# Side-chain changes in a minibinder against an Acinetobacter SMI1/KNR4 family protein

The target was an SMI1/KNR4 family protein from Acinetobacter.

Target sequence: MVECISNSIGKALVEKGSSLNSFFKLSVNYDYGYNYDYALIVGEKYFILGGFVKNNCLYYYIYDDYVRVVPTILFDIEKYCLNNDMSFYIDNNQGGCLGVVFNPLNKIDYWYEKYLDEDVDVVEIVNNIINLEL

Starting binder sequence: MSALDEAVAEAAETMSDKRRRRLENIVEQFREFRRQASGSDLPEWRAFFEQHLKQALAFYERRQKRRVFEALREE

In silico complex, binder last:
């Protein structure tokens, strides 16, 4: 579980001040979602299914009524550790970037696209992970 | 009432209040970005919003999803 600290990249940058590292600053320069409101609840903790790196930005798969993709800057991540049931994999949903996700999702090509398309086996696997970890 | 508003309303009939508000929020933000975009970088902005709509429409019928995406492209 990880606590939400902001609803948008822009607000997160203001709250963190000038402590941006070079990695995150590069992603902001391409950010047509800079002011996008992710409609998260600040102060609420969200379960993390996994994450990935795309275009020099870090993202989470979070559970918020369904599995969503959100930037990690929206959360307080300083001490988040990988779960022992997660593995590194190539995330084909995100165009072949490096990611980490709960087993056995790491072995399912396009698991997130299949999840969004309601593939019965993938949906069941995702729901089982969420129910065991919550 | 626009085709997008109608498609969103149809999809939202079976949504929880939280999911409906999120879907409506995405559409509202898309329209704001459209107004500000003035024709530049529009394909990338459309792809961004389409990705978020796809997530928000998880577990909805393919026909309902198609109506929303087709209506979004018409705006």
């Amino acid at each position: 579980m990880v606590e939400c600290i902001s609803n948008s990249i822009g607000k997160a940058l203001v709250e963190k001040g000038s402590s941006l590292n070079s990695f995150f600053k590069l992603s902001v320069n391409y950010d047509y979602g800079y002011n996008y409101d992710y409609a998260l609840i600040v102060g609420e903790k969200y379960f993390i299914l996994g994450g990935f790196v795309k275009n020099n930005c870090l993202y989470y798969y979070i559970y918020d009524d369904y599995v969503r993709v959100v930037p990690t800057i929206l959360f307080d991540i300083e001490k988040y550790c990988l779960n022992n049931d997660m593995s590194f994999y190539i995330d084909n949903n995100q165009g072949g970037c490096l990611g980490v996700v709960f087993n056995p999702l790491n072995k399912i090509d396009y698991w997130y696209e299949k999840y969004l398309d309601e593939d019965v086996d993938v949906v069941e696997i995702v729901n089982n992970i969420i129910n065991l970890e919550l | 009432m626009s085709a997008l508003d109608e498609a969103v309303a149809e999809a939202a009939e079976t949504m929880s209040d939280k999911r409906r508000r999120r879907l409506e929020n995405i559409v509202e933000q898309f329209r704001e970005f459209r107004r500000q975009a003035s024709g530049s970088d529009l394909p990338e902005w459309r792809a961004f919003f389409e990705q978020h709509l796809k997530q928000a429409l998880a577990f909805y019928e393919r026909r309902q999803k198609r109506r929303v995406f087709e209506a979004l492209r018409e705006e």

Every structure and binding outcome here was predicted by computation, and none was measured.

## Lys18Phe

The first candidate replaced Lys18, in the binder's second helix, which formed a salt bridge with target Asp64. The calculation strongly disfavored the change, and the starting design remained the baseline. No reliable binding pose emerged. A bulky, nonpolar ring may have been ill suited to this acidic edge of the target.

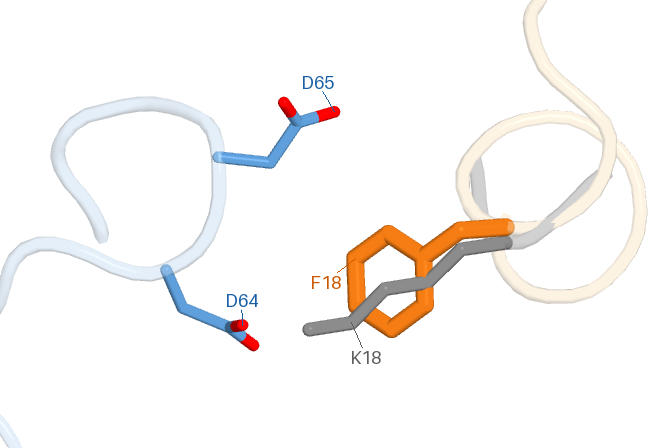
Lys18Phe overlaid on the earlier pose near target Asp64 and Asp65, with the old side chain gray, the new one orange and target residues blue. In every panel, a dashed line is a polar contact in that particular model; the discussion ignores those that don't recur across predictions.

## Arg22Lys and Gln55Glu

Binder Arg22, in helix 2, paired with target Asp64, hydrogen-bonded to Tyr66 and lay against the similarly charged Arg68. Binder Gln55, in helix 3, hydrogen-bonded to the backbone of target Val69.

Changing both was computed to be favorable, and this candidate became the baseline. Lys22 kept the salt bridge and gained a hydrogen bond to the backbone of target Ala39, while Glu55 settled against target Tyr66 and Tyr112, hydrogen-bonding to the latter. The slimmer lysine may have fitted better beside Arg68, although this comparison alone could not divide the credit.

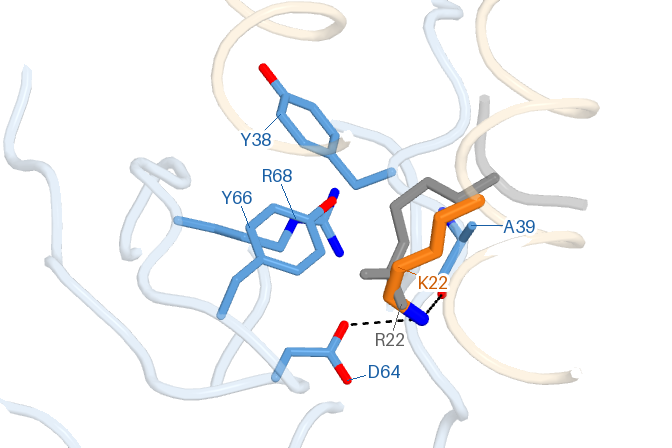
Arg22Lys among target Tyr38, Ala39, Asp64, Tyr66 and Arg68.

## Lys22His and Glu55Gln

The next candidate altered the same binder positions: Lys22, which bound target Asp64 and Ala39, and Glu55, which contacted target Tyr66 and Tyr112. It ranked lower and was dropped.

His22 hydrogen-bonded to target Tyr66 and Arg68 but made no salt bridge with Asp64, and Gln55 returned to the target's Val69 backbone. Binder Arg19 also lost its salt bridge with target Asp65. A short, mostly neutral histidine was plausibly a poor partner for these aspartates.

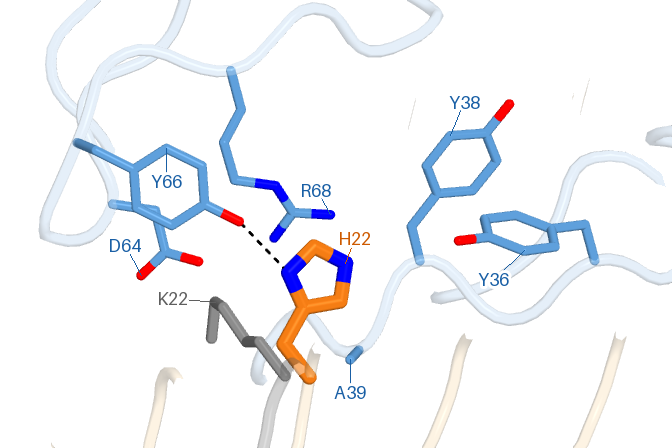
Lys22His with target Ala39, Asp64, Tyr66 and Arg68.

## Glu55Gln

Here the only change was to binder Glu55, the hydrogen-bond partner of target Tyr112. The calculation found it about neutral, so Glu55 stayed.

Gln55 still rested on target Tyr66 and Tyr112 and hydrogen-bonded to the Val69 backbone instead. A negative charge was apparently unnecessary here. This pointed to position 22 as the main source of both the earlier gain with lysine and the loss with histidine.

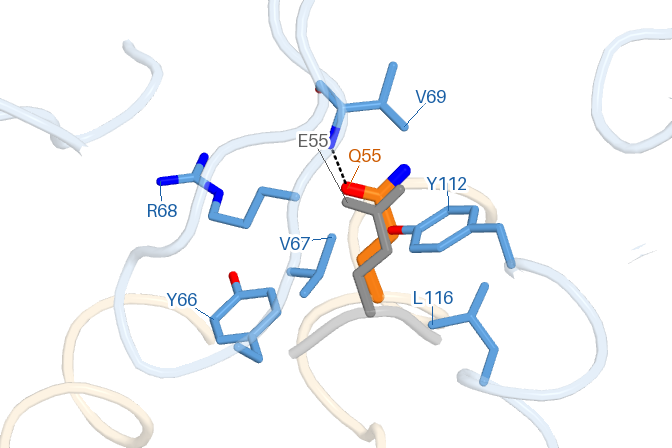
Glu55Gln near target Tyr66, Val69 and Tyr112.

## Trp45Lys and Glu55Lys

Two helix 3 residues of the binder became lysines: Trp45, which covered target Tyr32 and Gly33, and Glu55, which lay against target Tyr66 and Tyr112. The result ranked far lower and was discarded.

The complex could not be modelled with confidence. Losing the broad tryptophan ring may have weakened the packing, or Lys55 may have been repelled by target Arg68.

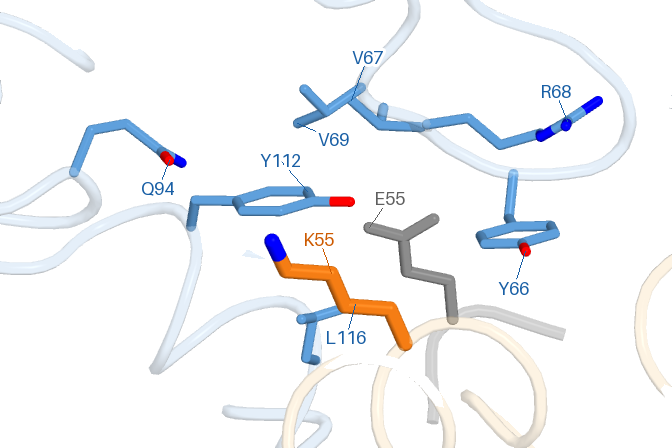
Glu55Lys near target Tyr66, Arg68 and Tyr112.

## Phe33Leu and Trp45His

Binder Phe33, in helix 2, and Trp45 both pressed against target Tyr32. Replacing them was computed to be highly unfavorable, and the baseline held.

Again there was no dependable pose. Leucine lacks an aromatic face and histidine is smaller and more polar than tryptophan, so the pair probably enclosed Tyr32 less well. Neither change was tested alone.

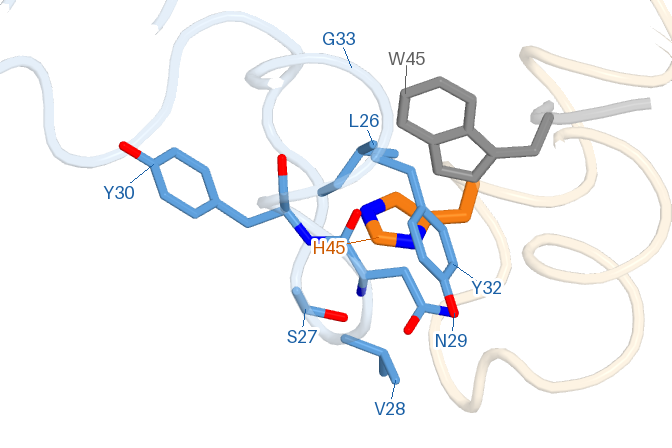
Trp45His overlaid on the earlier pose, beside the target stretch containing Tyr32 and Gly33.

## Gln29Arg

Gln29, in binder helix 2, lay against target Tyr36 and Asp37 and hydrogen-bonded to the Asp37 backbone. Arginine was strongly disfavored by the calculation and was not kept.

The prediction gave no trustworthy arrangement of the chains. Although nearby aspartates might seem to invite a positive charge, the longer side chain may have been unable to fit where the glutamine amide met the backbone.

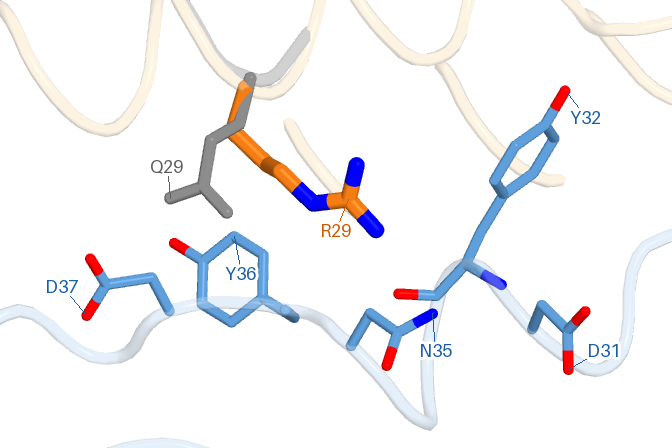
Gln29Arg overlaid on the earlier pose near target Tyr36 and Asp37.

## Lys18Arg and Ile26Glu

In binder helix 2, Lys18 contacted target Asp64 and Asp65, while Ile26 only grazed target Tyr36. With both replaced, the candidate ranked below the baseline and was set aside.

Arg18 formed salt bridges with target Glu44 and Asp64, and Glu26 hydrogen-bonded to Tyr36. However, binder Arg19 and Lys22 lost their hydrogen bonds to the target backbone. Those losses, or the cost of partly burying a glutamate, may have outweighed the new contacts.

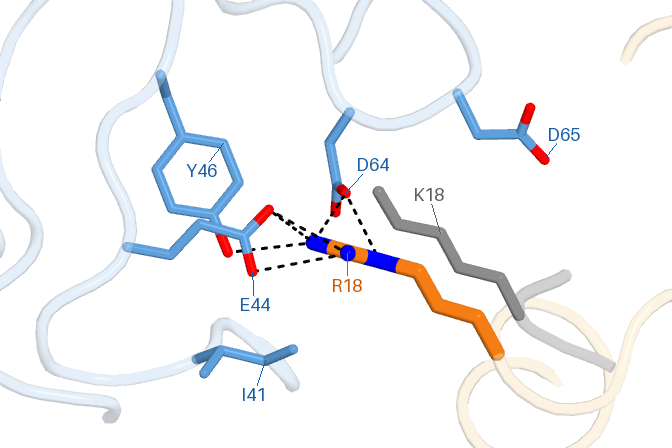
Lys18Arg with target Glu44, Tyr46, Asp64 and Asp65.

## Asn25Leu and Lys54Arg

Asn25, in binder helix 2, hydrogen-bonded to the backbone of target Asp37. Lys54, in helix 3, paired with target Glu113 and leaned on Leu116. The calculation favored this double change, which was carried forward.

Leu25 traded the hydrogen bond for packing against target Asp37 and Ala39. Arg54 kept the lysine's contacts and also reached target Asp117, as suits a broad guanidinium group facing neighboring acids on a helix. Either change, or both, could have supplied the gain.

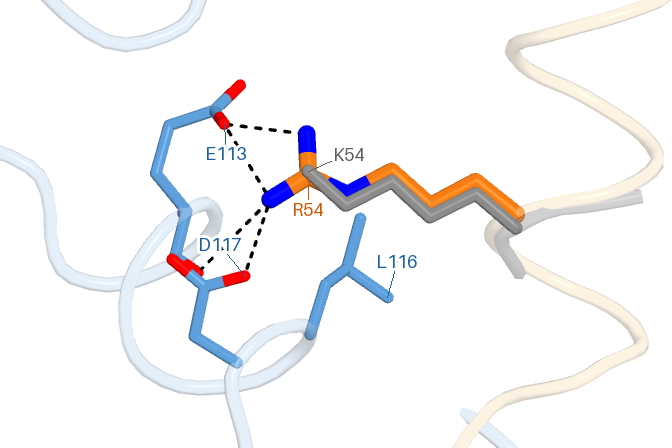
Lys54Arg with target Glu113, Leu116 and Asp117.

## Arg21Lys and Ala56Ile

Arg21, in binder helix 2, had no consistent target contact, and Ala56, in helix 3, just brushed target Tyr66. This pair of changes ranked much lower, leaving the baseline in place.

No convincing pose was found. Isoleucine may have been too large for the space beside Tyr66, though an indirect effect of Lys21 could not be excluded.

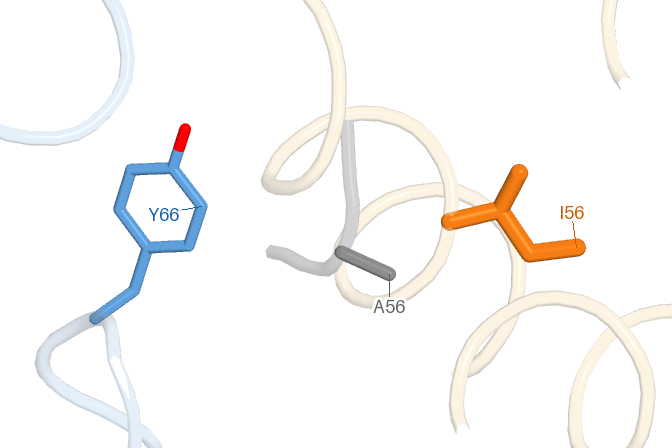
Ala56Ile beside target Tyr66.

## Arg35Ala

Arg35, in binder helix 2, made no lasting contact with the target. Trimming it to alanine left the ranking essentially unchanged, and the arginine was retained. Ala35 likewise stayed clear of the target, which probably explained the indifference.

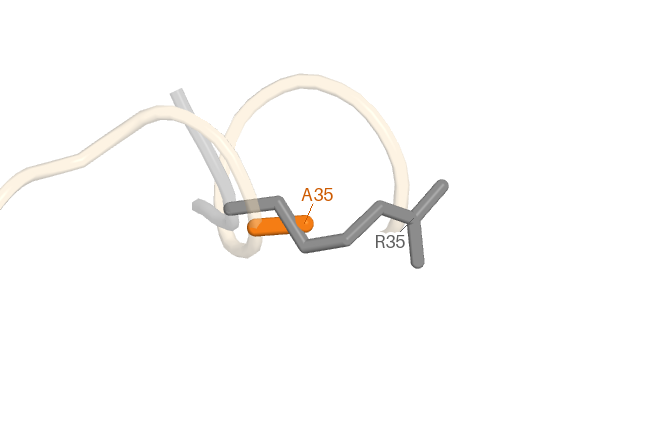
Arg35Ala, with no target residue close enough to be drawn.

## Ala56Val

This candidate changed only binder Ala56, at the fringe of target Tyr66. Valine was computed to be favorable and entered the baseline.

Val56 packed against the tyrosine, apparently filling a small gap with nonpolar surface. Isoleucine is just one carbon larger, so the earlier loss may have reflected a tight size limit, if Lys21 was not responsible.

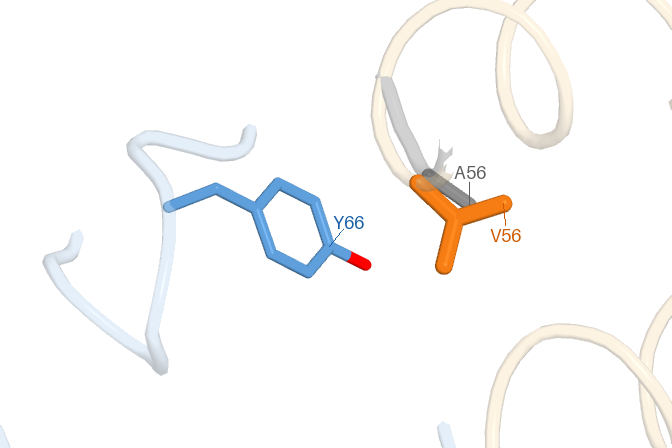
Ala56Val beside target Tyr66.

## Phe59Gly

Phe59, in the loop after binder helix 3, lay against target Tyr115, Glu118 and Val123, and its backbone hydrogen-bonded to Glu118. With glycine there, the candidate ranked higher and became the baseline.

The ring's contacts vanished, but the backbone hydrogen bond survived. Elsewhere, binder Arg19 packed against target Asp65, and Lys22 regained a hydrogen bond to the Ala39 backbone that had been lost along the way. Glycine's flexibility may have relaxed the loop and let the helices seat better.

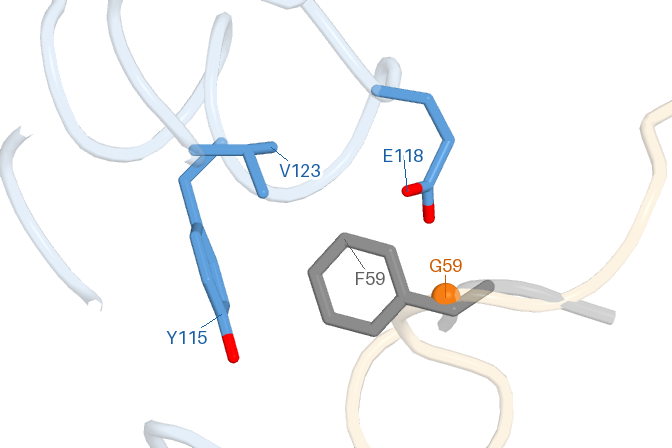
Phe59Gly near target Tyr115, Glu118 and Val123.

## His52Tyr

His52, in binder helix 3, nestled against target Tyr36 and Tyr38. The calculation disfavored tyrosine, so histidine stayed.

Tyr52 touched Tyr36 but not Tyr38. Binder Phe48 also lost contact with target Tyr36, and binder Phe33 with target Asp31. The larger ring seemed to disturb its neighbors' packing.

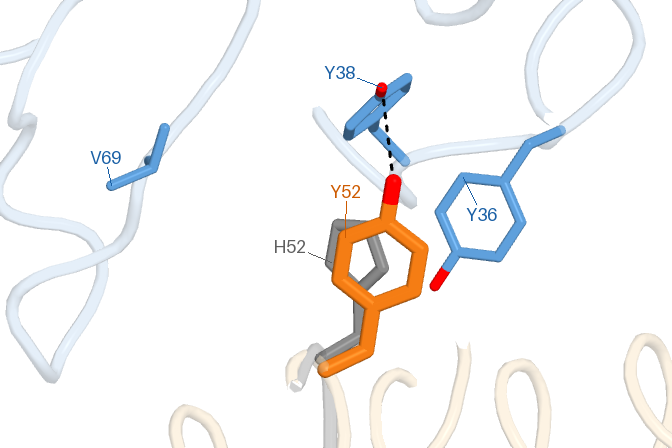
His52Tyr with target Tyr36, Tyr38 and Val69.

## Lys18Asp

In this baseline, binder Lys18 formed its salt bridge with target Glu44. Reversing the charge was computed to make little difference, and the change was not adopted.

Asp18 lost the bridge and sat near the similarly charged target Asp64, while binder Arg21 and Glu55 gained hydrogen bonds to the target backbone. The lysine's salt bridge was thus apparently dispensable, suggesting that phenylalanine had fared badly because of its bulk or nonpolar character.

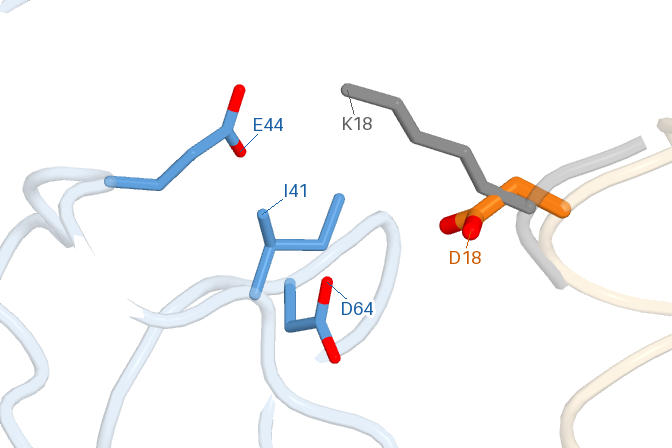
Lys18Asp near target Ile41, Glu44 and Asp64.

## Lys22Glu

Binder Lys22 paired with target Asp64, hydrogen-bonded to the Ala39 backbone and lay close to Arg68. Glutamate ranked lower and was rejected.

Glu22 formed a salt bridge with target Arg68 and a hydrogen bond to Tyr66, but it lost the Ala39 hydrogen bond and put a negative charge beside Asp64. As with histidine, engaging Arg68 did not seem to compensate for giving up Asp64.

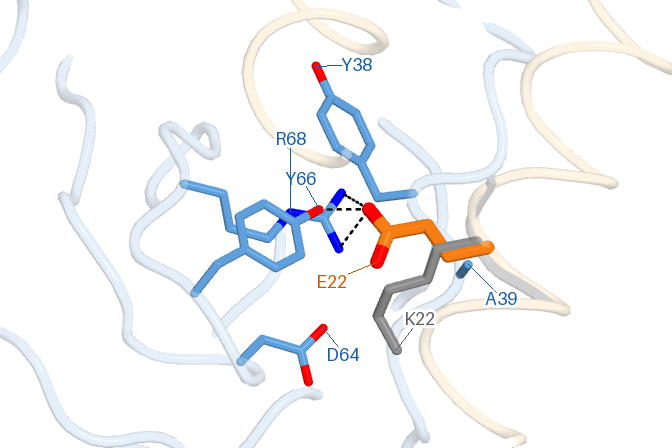
Lys22Glu among target Ala39, Asp64, Tyr66 and Arg68.

## The final design and what the target favored

The best design was the Phe59Gly candidate, which also carried Arg22Lys, Asn25Leu, Lys54Arg, Gln55Glu and Ala56Val. It ranked far above the start, with a confidently predicted interface.

Final binder sequence: MSALDEAVAEAAETMSDKRRRKLELIVEQFREFRRQASGSDLPEWRAFFEQHLREVLAGYERRQKRRVFEALREE

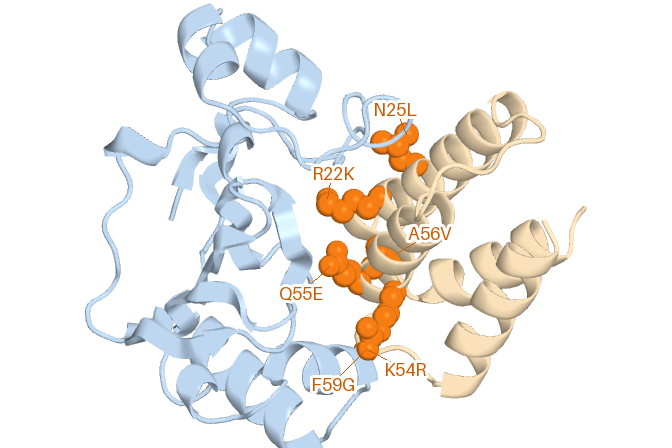
The final complex, with the target pale blue, the binder pale orange and side chains that differ from the start as orange spheres.

Against the target loop bearing Tyr32, Tyr36 and Tyr38, the predictions favored keeping the binder's aromatic cluster of Phe33, Trp45, Phe48, Phe49 and His52, with Gln29 bonding to the target backbone. Phe48 and Phe49 were never varied, and Phe33 and Trp45 only in paired changes.

Facing target Asp64, lysine was the preferred residue at binder position 22, while binder Arg19 paired with target Asp65. Binder Arg54, spanning target Glu113 and Asp117, was favored together with the nonpolar Leu25. Beside target Tyr66, the calculation preferred a compact valine at binder position 56 and accepted glutamate or glutamine at 55. Glycine outranked phenylalanine at loop position 59, and binder position 35 tolerated alanine.

The binder changes the predictions argued against were phenylalanine at 18, histidine or glutamate at 22, arginine at 29 and tyrosine at 52, along with the paired changes that removed Trp45 or introduced Glu26 or Ile56. Overall, they favored side chains that fitted the available space over those that simply offered more bulk or more contacts.